The target was a bacterial DNA-binding transcriptional regulator of the HxlR family.

Target sequence: MVQGRWKLAILFRLFADPARRSSQFLRDIPGLSQKMLTQQLRELEADSLVERIDFGEKPPKVEYRLSPEGRKLMPLLVEARRFSEGHP

Starting nanobody, numbered sequentially along the chain: QVQLQESGGGLVQPGGSLRLSCAASGSISSLKVMGWYRQAPGKQREPVAISVTPTFTLYAEPVKGRFTISRDNAQNKVYLQMNSLKPEDTAVYYCWLRQLDRDEHSWGQGTQVTVSS

The two are predicted to dock like this:
């Protein structure tokens, strides 16, 4: 089981573009279903790594961004990604 | 400050298994990353497995499928189950903790793992 792959992809997208709607993740992350994205974002929000901003509009507008803690995590994830790429 | 104490290292034959444990004590926040690094002789310390949260884990490529990290947030413990061990896994293994809300890092003293026939 490959744990953390979706969360890693989501966090790196937010690192590159600091505010995103959920549809942008589905477009940009191949193989990610809406159901899986919803679950991953809930877990990231519950862990205080991602913030959800509901603008209260009709039709609904919701954006996600890295929290301050999530942003602090990114240098560690950049380093860890290099090791996970299979170098000896 | 945070103190980390590793246990579970030792000598094992190739193909064997070990389970490392690490207990953290002191002033520990709820927003913490825990993990395991290792250092072989003459090499730089490298990440092995990192538990960003209990459900968000990352593994170095050479250990994927063989090592499993888990943690118990209530007891501030982290574990590394190491299966199918190889001689290249020989290293000192260090428990590591970073407190995200305090920008602080802590290291354990290390536990030796030796994989040799």
């Amino acid at each position: 089981m490959v744990q953390g792959r979706w969360k890693l992809a989501i966090l790196f997208r937010l690192f590159a573009d600091p505010a995103r709607r959920s549809s942008q993740f589905l477009r940009d992350i191949p193989g990610l279903s809406q159901k899986m994205l919803t679950q991953q974002l809930r877990e990231l929000e519950a862990d205080s790594l991602v913030e959800r901003i509901d603008f209260g509009e009709k039709p609904p507008k919701v954006e996600y961004r890295l929290s301050p803690e999530g942003r602090k995590l990114m240098p560690l994830l950049v380093e860890a990604r290099r090791f996970s790429e299979g170098h000896p | 400050q945070v103190q980390l104490q590793e246990s579970g290292g030792g000598l094992v034959q190739p193909g064997g298994s070990l389970r490392l444990s690490c207990a953290a004590s002191g002033s520990i926040s709820s927003l913490k990353v825990m993990g395991w690094y290792r250092q072989a002789p003459g090499k730089q310390r490298e990440p092995v497995a990192i538990s960003v949260t209990p459900t968000f884990t990352l593994y170095a490529e050479p250990v994927k499928g063989r090592f499993t990290i888990s943690r118990d947030n209530a007891q501030n413990k982290v574990y590394l189950q190491m299966n199918s061990l190889k001689p290249e896994d020989t290293a000192v293994y260090y428990c590591w903790l970073r407190q995200l809300d305090r920008d602080e890092h802590s290291w354990g003293q290390g536990t030796q793992v030796t994989v040799s026939s």

All structures and outcomes described here were predicted by computation, and none was measured.

Trial 1 made Ile50→Val/Thr53→Ser in the binder's CDR2. Ile50 had grazed the target's Ala80, and Thr53 had hydrogen-bonded to and rested against its Asp47. The variant showed essentially unchanged predicted binding, so the starting design remained the current lead. Val50 brushed target Leu76, and Ser53 kept the hydrogen bond, suggesting that threonine's methyl group was dispensable.

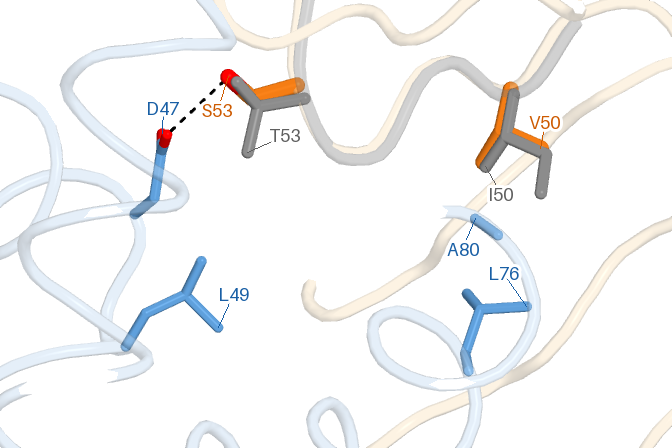
Ile50→Val/Thr53→Ser near target Asp47, Leu76 and Ala80, with old side chains gray, new ones orange and target residues blue. These views use one predicted model apiece and draw its polar contacts as dashes; only those that persist from model to model count as bonds in the text.

Trial 2 introduced Phe56→Leu/Thr57→Lys, also in CDR2. Phe56 had nestled among the target's helical residues Gly4, Lys7, Leu8, Leu11 and Leu77, while Thr57 skimmed Gln3 and Gly4. Relative to the current lead, predicted affinity was lowered. Leu56 held only Gly4 and Lys7, and Lys57 hardly met Gln3. Losing the target's leucines was the likely cost, though the mutations were not separated.

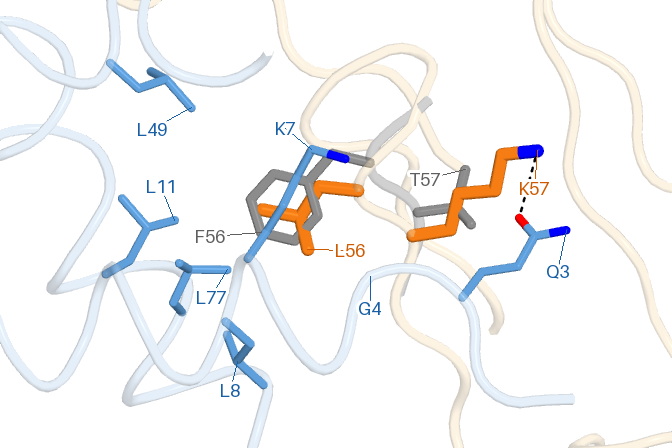
Phe56→Leu/Thr57→Lys near target Gln3, Gly4, Lys7, Leu8, Leu11 and Leu77.

Trial 3 tested Asp101→Asn in CDR3, where the aspartate had lain just within reach of the target's Lys72. Scored against the target, the variant gave no real change in predicted affinity. Asn101 made the same faint contact, so the negative charge probably contributed little.

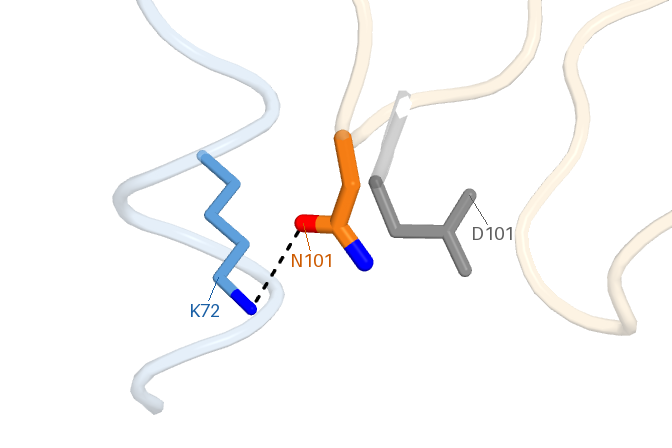
Asp101→Asn beside target Lys72, with the old binder laid onto the new pose.

Trial 4 combined Phe56→Met/Thr57→Val/Arg98→Phe/Leu100→Lys. Phe56 had occupied its leucine-lined pocket, with Thr57 at the margin. In CDR3, Arg98 had no lasting contact and Leu100 leaned on the target's Leu73. The variant showed reduced binding in the model. Met56 fell short of target Leu77, Lys100 gave up Leu73 for glancing contacts, and Val57 and Phe98 added nothing firm. The binder's Leu31 also left Glu69, and its Thr55 lost a backbone hydrogen bond to Lys7. Poorer hydrophobic packing at 56 and 100 may both have mattered.

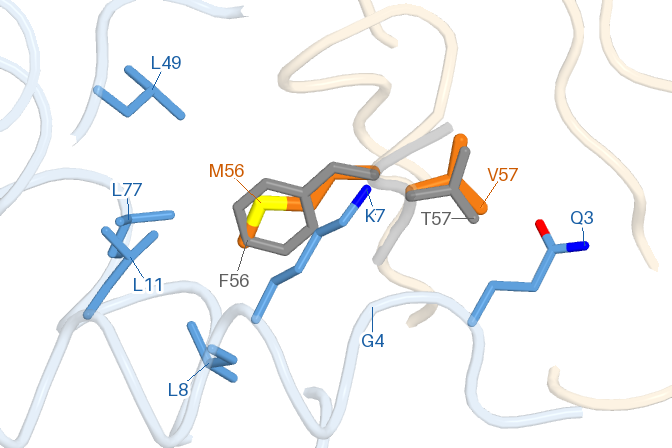
Phe56→Met and Thr57→Val near target Gln3, Lys7, Leu8, Leu11 and Leu77.

Trial 5 made Phe56→Thr/Thr57→Asn, replacing the ring in the pocket and its lightly engaged neighbor. Predicted affinity fell far below that of the current lead. Thr56 reached only the target's Gly4 and Leu8. Asn57 gained a hydrogen bond to Gln3, but binder Thr53 lost its bond to Asp47 and Thr55 its backbone bond to Lys7. A small polar residue probably left the pocket underfilled and loosened the surrounding loop.

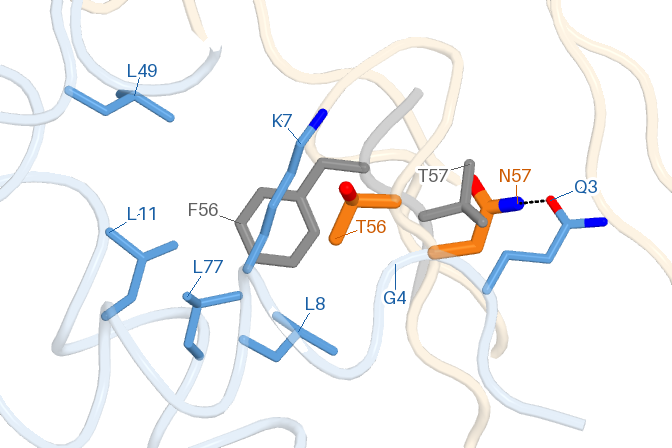
Phe56→Thr/Thr57→Asn near target Gln3, Gly4, Lys7, Leu8 and Leu11.

Trial 6 introduced Leu31→Pro/Phe56→Val/Thr57→Asp/Leu58→Ser. Leu31 in CDR1 had touched the target's Glu69, and Leu58 its Leu8, alongside the pocket contacts of Phe56 and the slight ones of Thr57. The computed result was a large loss in affinity. The model could not place this binder reliably, so no new contacts could be read. Shrinking residue 56 was a plausible cause, but the blame could not be assigned.

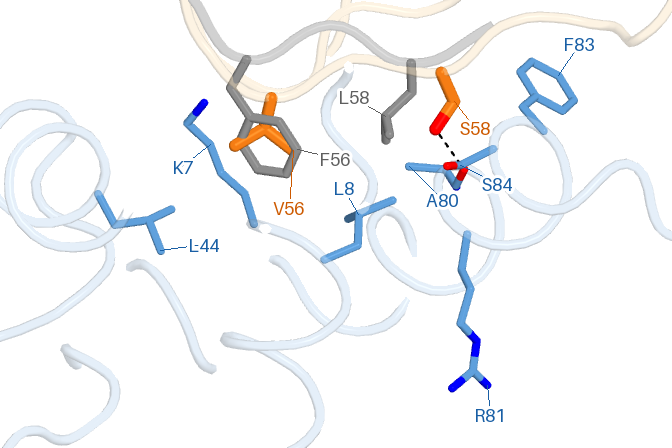
Phe56→Val and Leu58→Ser near target Lys7, Leu8, Ala80, Phe83 and Ser84.

Trial 7 tested Leu100→Phe, at the CDR3 position resting on the target's Leu73. The variant showed about the same predicted binding as the current lead. Phe100 lay on Leu73 too and found no further partner, so the extra bulk seemed tolerated but unused.

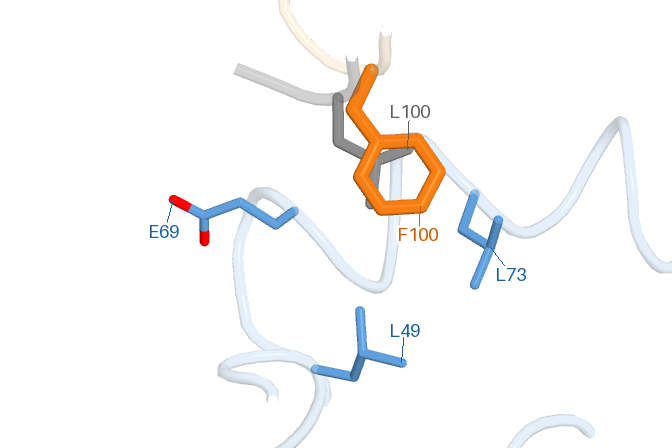
Leu100→Phe near target Leu49, Glu69 and Leu73.

Trial 8 combined Thr57→Ser/Leu58→Asn/Arg98→His/Leu100→Ser. Leu58 and Leu100 had covered the target's Leu8 and Leu73, respectively, while Thr57 was marginal and Arg98 unengaged. Against the current lead, modelled affinity was sharply lowered. Ser57 formed a backbone hydrogen bond with target Gly4, Asn58 moved onto Ala80 and Phe83, and His98 met Leu76. Ser100, however, scarcely reached Leu73, and the binder's Val52 shifted from Leu73 to Leu77. Uncovering Leu73 may have outweighed the new contacts, although no mutation was isolated.

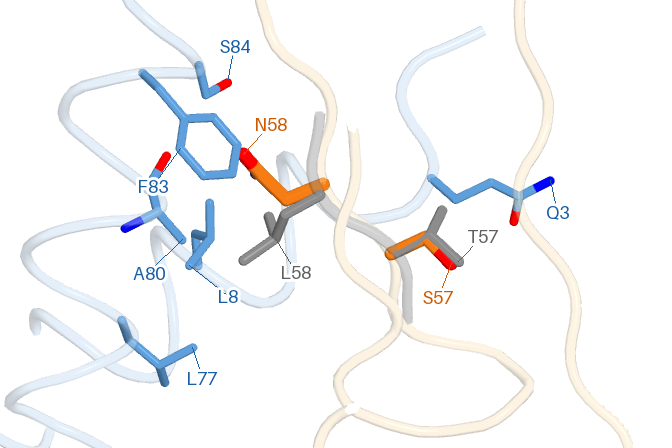
Thr57→Ser and Leu58→Asn near target Gln3, Leu8, Ala80 and Phe83.

Trial 9 made Thr55→Ser/Phe56→Leu/Thr57→Ile/Leu100→Trp. Thr55 in CDR2 had hydrogen-bonded to the target's Lys7, next to Phe56 in the pocket and Thr57 at its edge, and Leu100 had lain on Leu73. Scoring predicted a loss in affinity. Ser55 bonded to target Lys7 and Asp47, Ile57 brushed Gly4, and Trp100 retained Leu73. As in trial 2, Leu56 missed Leu8, Leu11 and Leu77, which made it the likeliest cause.

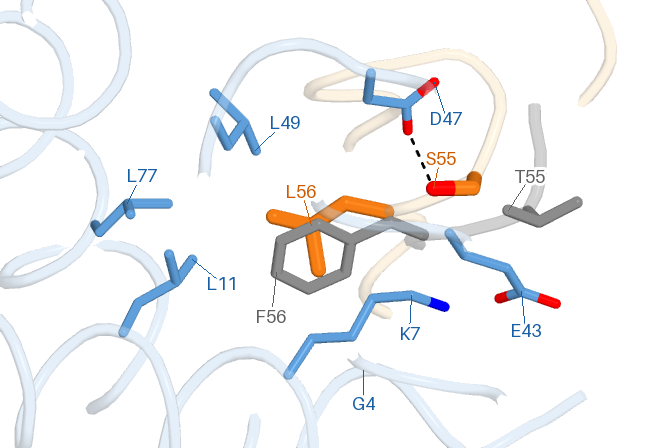
Thr55→Ser and Phe56→Leu near target Lys7, Leu11, Asp47 and Leu77.

Trial 10 introduced Thr57→Leu/Asp101→Leu. Thr57 had lightly touched the target's Gln3 and Gly4, and Asp101 its Lys72. The variant showed no appreciable change in predicted binding. Leu57 grazed Gly4, and Leu101 grazed Glu69 and Lys72. Neither appeared buried enough to profit from being hydrophobic.

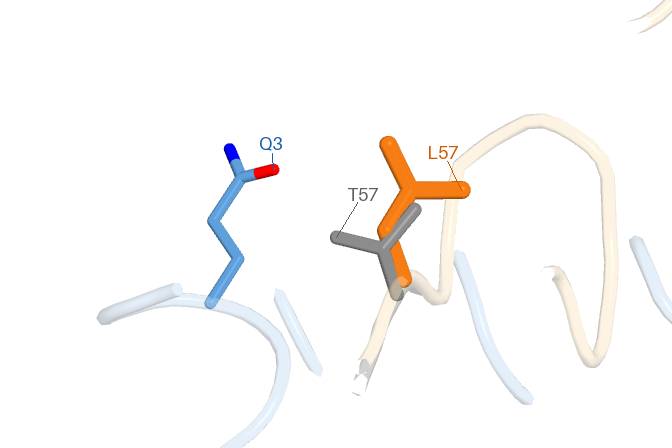
Thr57→Leu beside target Gln3.

Trial 11 combined Phe56→Ile/Tyr59→Phe/Trp96→Phe/Leu100→Lys. Besides the familiar contacts of Phe56 and Leu100, Tyr59 in CDR2 had skimmed the target's Ser84, and Trp96 in CDR3 had pressed on its Leu76. Expected affinity was lower than for the current lead. Ile56 kept only target Lys7 and Leu8, Phe96 drew back from Leu76, and Lys100 turned to Glu69. Backbone hydrogen bonds appeared from binder Phe59 to Ser84 and Thr57 to Gln3, while that from Thr55 to Lys7 vanished. The new bonds apparently could not replace the lost hydrophobic packing.

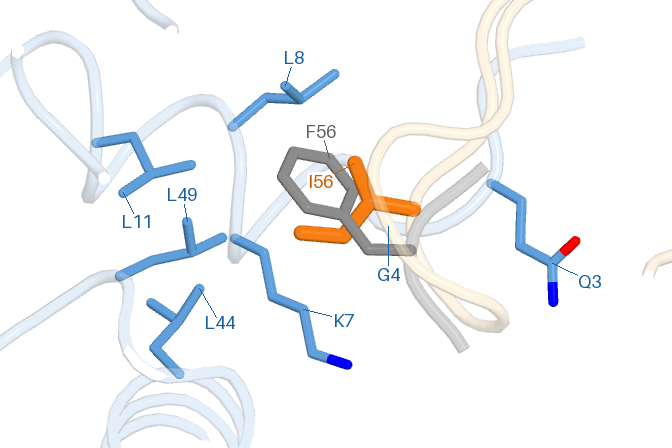
Phe56→Ile near target Gly4, Lys7, Leu8 and Leu11.

Trial 12 tested Thr55→Arg. The threonine had hydrogen-bonded to the target's Lys7 through both backbone and side chain. Scored against the target, the variant gave a predicted gain in affinity and became the current lead. Arg55 kept the backbone bond, lay along target Glu43 and formed a salt bridge with Asp47. Its length and positive charge probably suited this acidic stretch of helix better than a short hydroxyl-bearing side chain did.

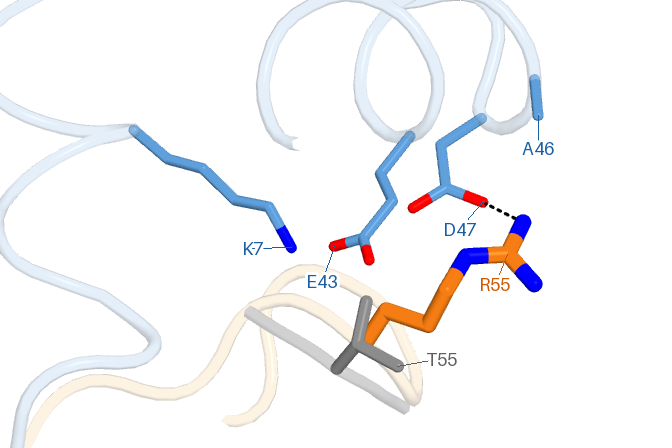
Thr55→Arg near target Lys7, Glu43, Ala46 and Asp47.

Trial 13 added Leu31→Met/Ile50→Trp/Val52→Ile/Pro54→Thr to the Arg55 design. In that model, Leu31 had contacted the target's Glu69, Ile50 its Phe83 and Val52 its Leu73, while Pro54 had no steady partner. The variant showed improved predicted binding, and all four mutations were carried forward. Trp50 spread across target Leu76, Glu79, Ala80 and Phe83, and Ile52 spanned Leu73 and Leu77. Met31 stayed on Glu69, Thr54 remained unengaged, and binder Ala60 lost touch with Phe83. Fuller coverage of the largely nonpolar helix face was the likely benefit, though the credit belonged to the set.

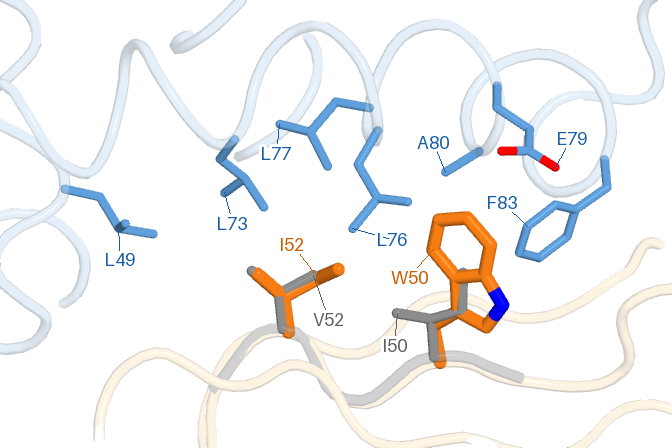
Ile50→Trp and Val52→Ile against target Leu73, Leu76, Leu77, Glu79, Ala80 and Phe83.

Trial 14 made Trp50→Arg, replacing the indole that had covered the target's Leu76, Glu79, Ala80 and Phe83. Relative to the current lead, computed affinity was lowered, and Trp50 was retained. Arg50 touched Leu76 and hydrogen-bonded to its backbone, but abandoned the other residues and made no salt bridge with Glu79. This surface seemed to reward a broad ring more than a flexible, charged chain.

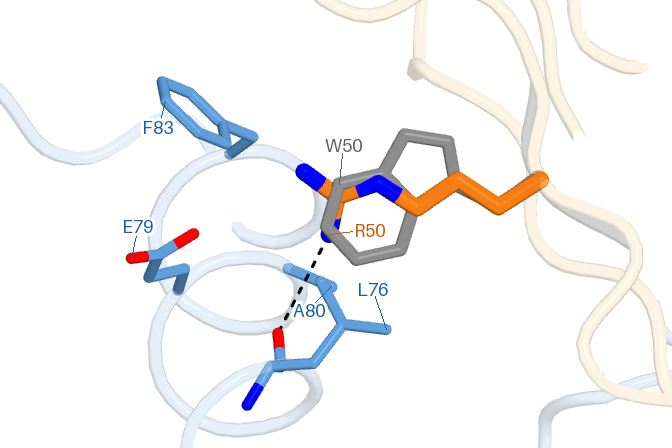
Trp50→Arg near target Leu76, Glu79, Ala80 and Phe83.

Trial 15 introduced Thr57→Leu/Leu100→Val. In the current lead, Thr57 had shared a backbone hydrogen bond with the target's Gly4, and Leu100 had sat on Leu73. The prediction was a gain in affinity, and this variant became the current lead. Leu57 now settled against target Met1, in a loop, while Val100 met both Lys72 and Leu73. Either new contact could have helped. Leu57 had brought no evident benefit in trial 10, so the gain may have depended on Val100 or on the mutations adopted since.

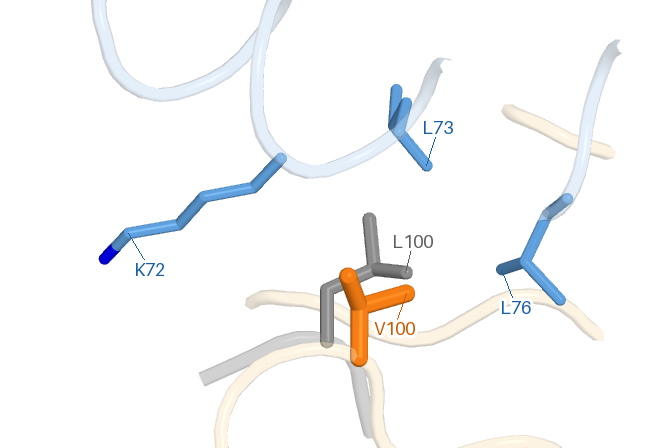
Leu100→Val near target Lys72, Leu73 and Leu76.

Trial 16 tested Leu58→Ser. By now Leu58 lay against the target's Gly4, Leu8, Phe83 and Ser84. The variant showed roughly unchanged predicted binding, and the current lead kept its leucine. Ser58 retained only Phe83, so the contacts did not explain the tolerance. The result did suggest that Ser58 was not the main problem in trial 6, although the background differed.

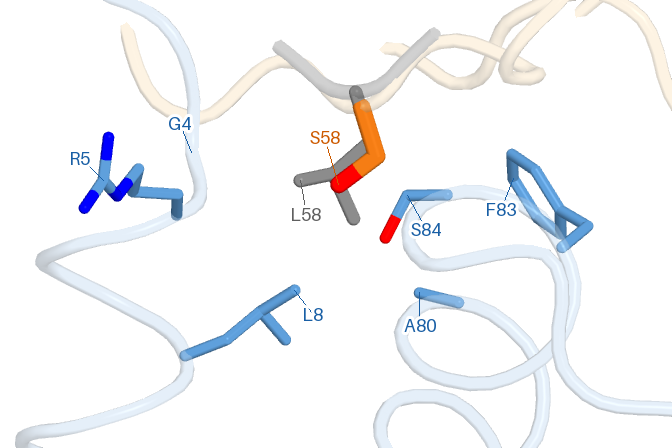
Leu58→Ser near target Gly4, Leu8, Phe83 and Ser84.

Trial 17 made Phe56→His. In the current lead, the phenyl ring had touched the target's Gly4, Lys7, Leu8, Leu11, Leu49 and Leu77. Predicted affinity dropped steeply, and the mutation was rejected. His56 lost Leu11, Leu49 and Leu77, and the binder's Arg55 no longer packed against Asp47. This single mutation isolated the importance of position 56. Aromaticity alone was apparently insufficient, since the smaller, more polar imidazole was a poor match for a pocket of leucines.

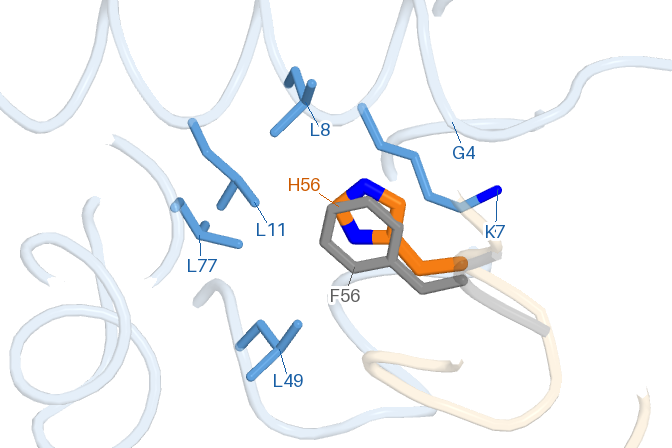
Phe56→His near target Gly4, Lys7, Leu8, Leu11, Leu49 and Leu77.

The best design overall came from trial 15 and carried Leu31→Met/Ile50→Trp/Val52→Ile/Pro54→Thr/Thr55→Arg/Thr57→Leu/Leu100→Val. It was predicted to bind far better than the starting nanobody, with a confidently modelled interface.

Final sequence: QVQLQESGGGLVQPGGSLRLSCAASGSISSMKVMGWYRQAPGKQREPVAWSITTRFLLYAEPVKGRFTISRDNAQNKVYLQMNSLKPEDTAVYYCWLRQVDRDEHSWGQGTQVTVSS

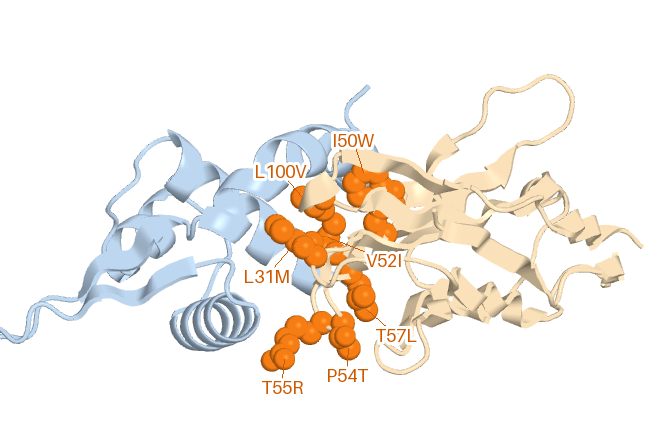
The whole final complex, with the target pale blue, the binder pale orange and side chains that differ from the start shown as orange spheres.

Taken together, the predictions favored a binder whose CDR2 carried most of the interface. They called above all for a large, nonpolar ring at position 56, with phenylalanine reaching the target's Leu8, Leu11, Leu49 and Leu77. Next to it, they favored a long, positively charged arginine at 55, facing target Glu43 and Asp47. Threonine or serine at 53 supplied a hydrogen bond to that same aspartate.

Along the target helix running from Leu73 to Phe83, the predictions favored broad hydrophobic coverage: tryptophan at binder position 50, with isoleucine at 52 and a nonpolar residue at 100. Valine held position 100 in the best design, and leucine and phenylalanine had performed alike there earlier. Leucine at 57 was part of an improvement when it reached target Met1, while positions 58 and 101 tolerated the changes that were tested alone.

The clearest things to avoid were histidine at 56 and arginine at 50. Every other replacement of Phe56, whether aliphatic or polar, also belonged to a variant with weaker predicted binding, as did lysine or serine at 100, though these always came with other mutations. New hydrogen bonds did not rescue the variants that gave up hydrophobic packing in those places.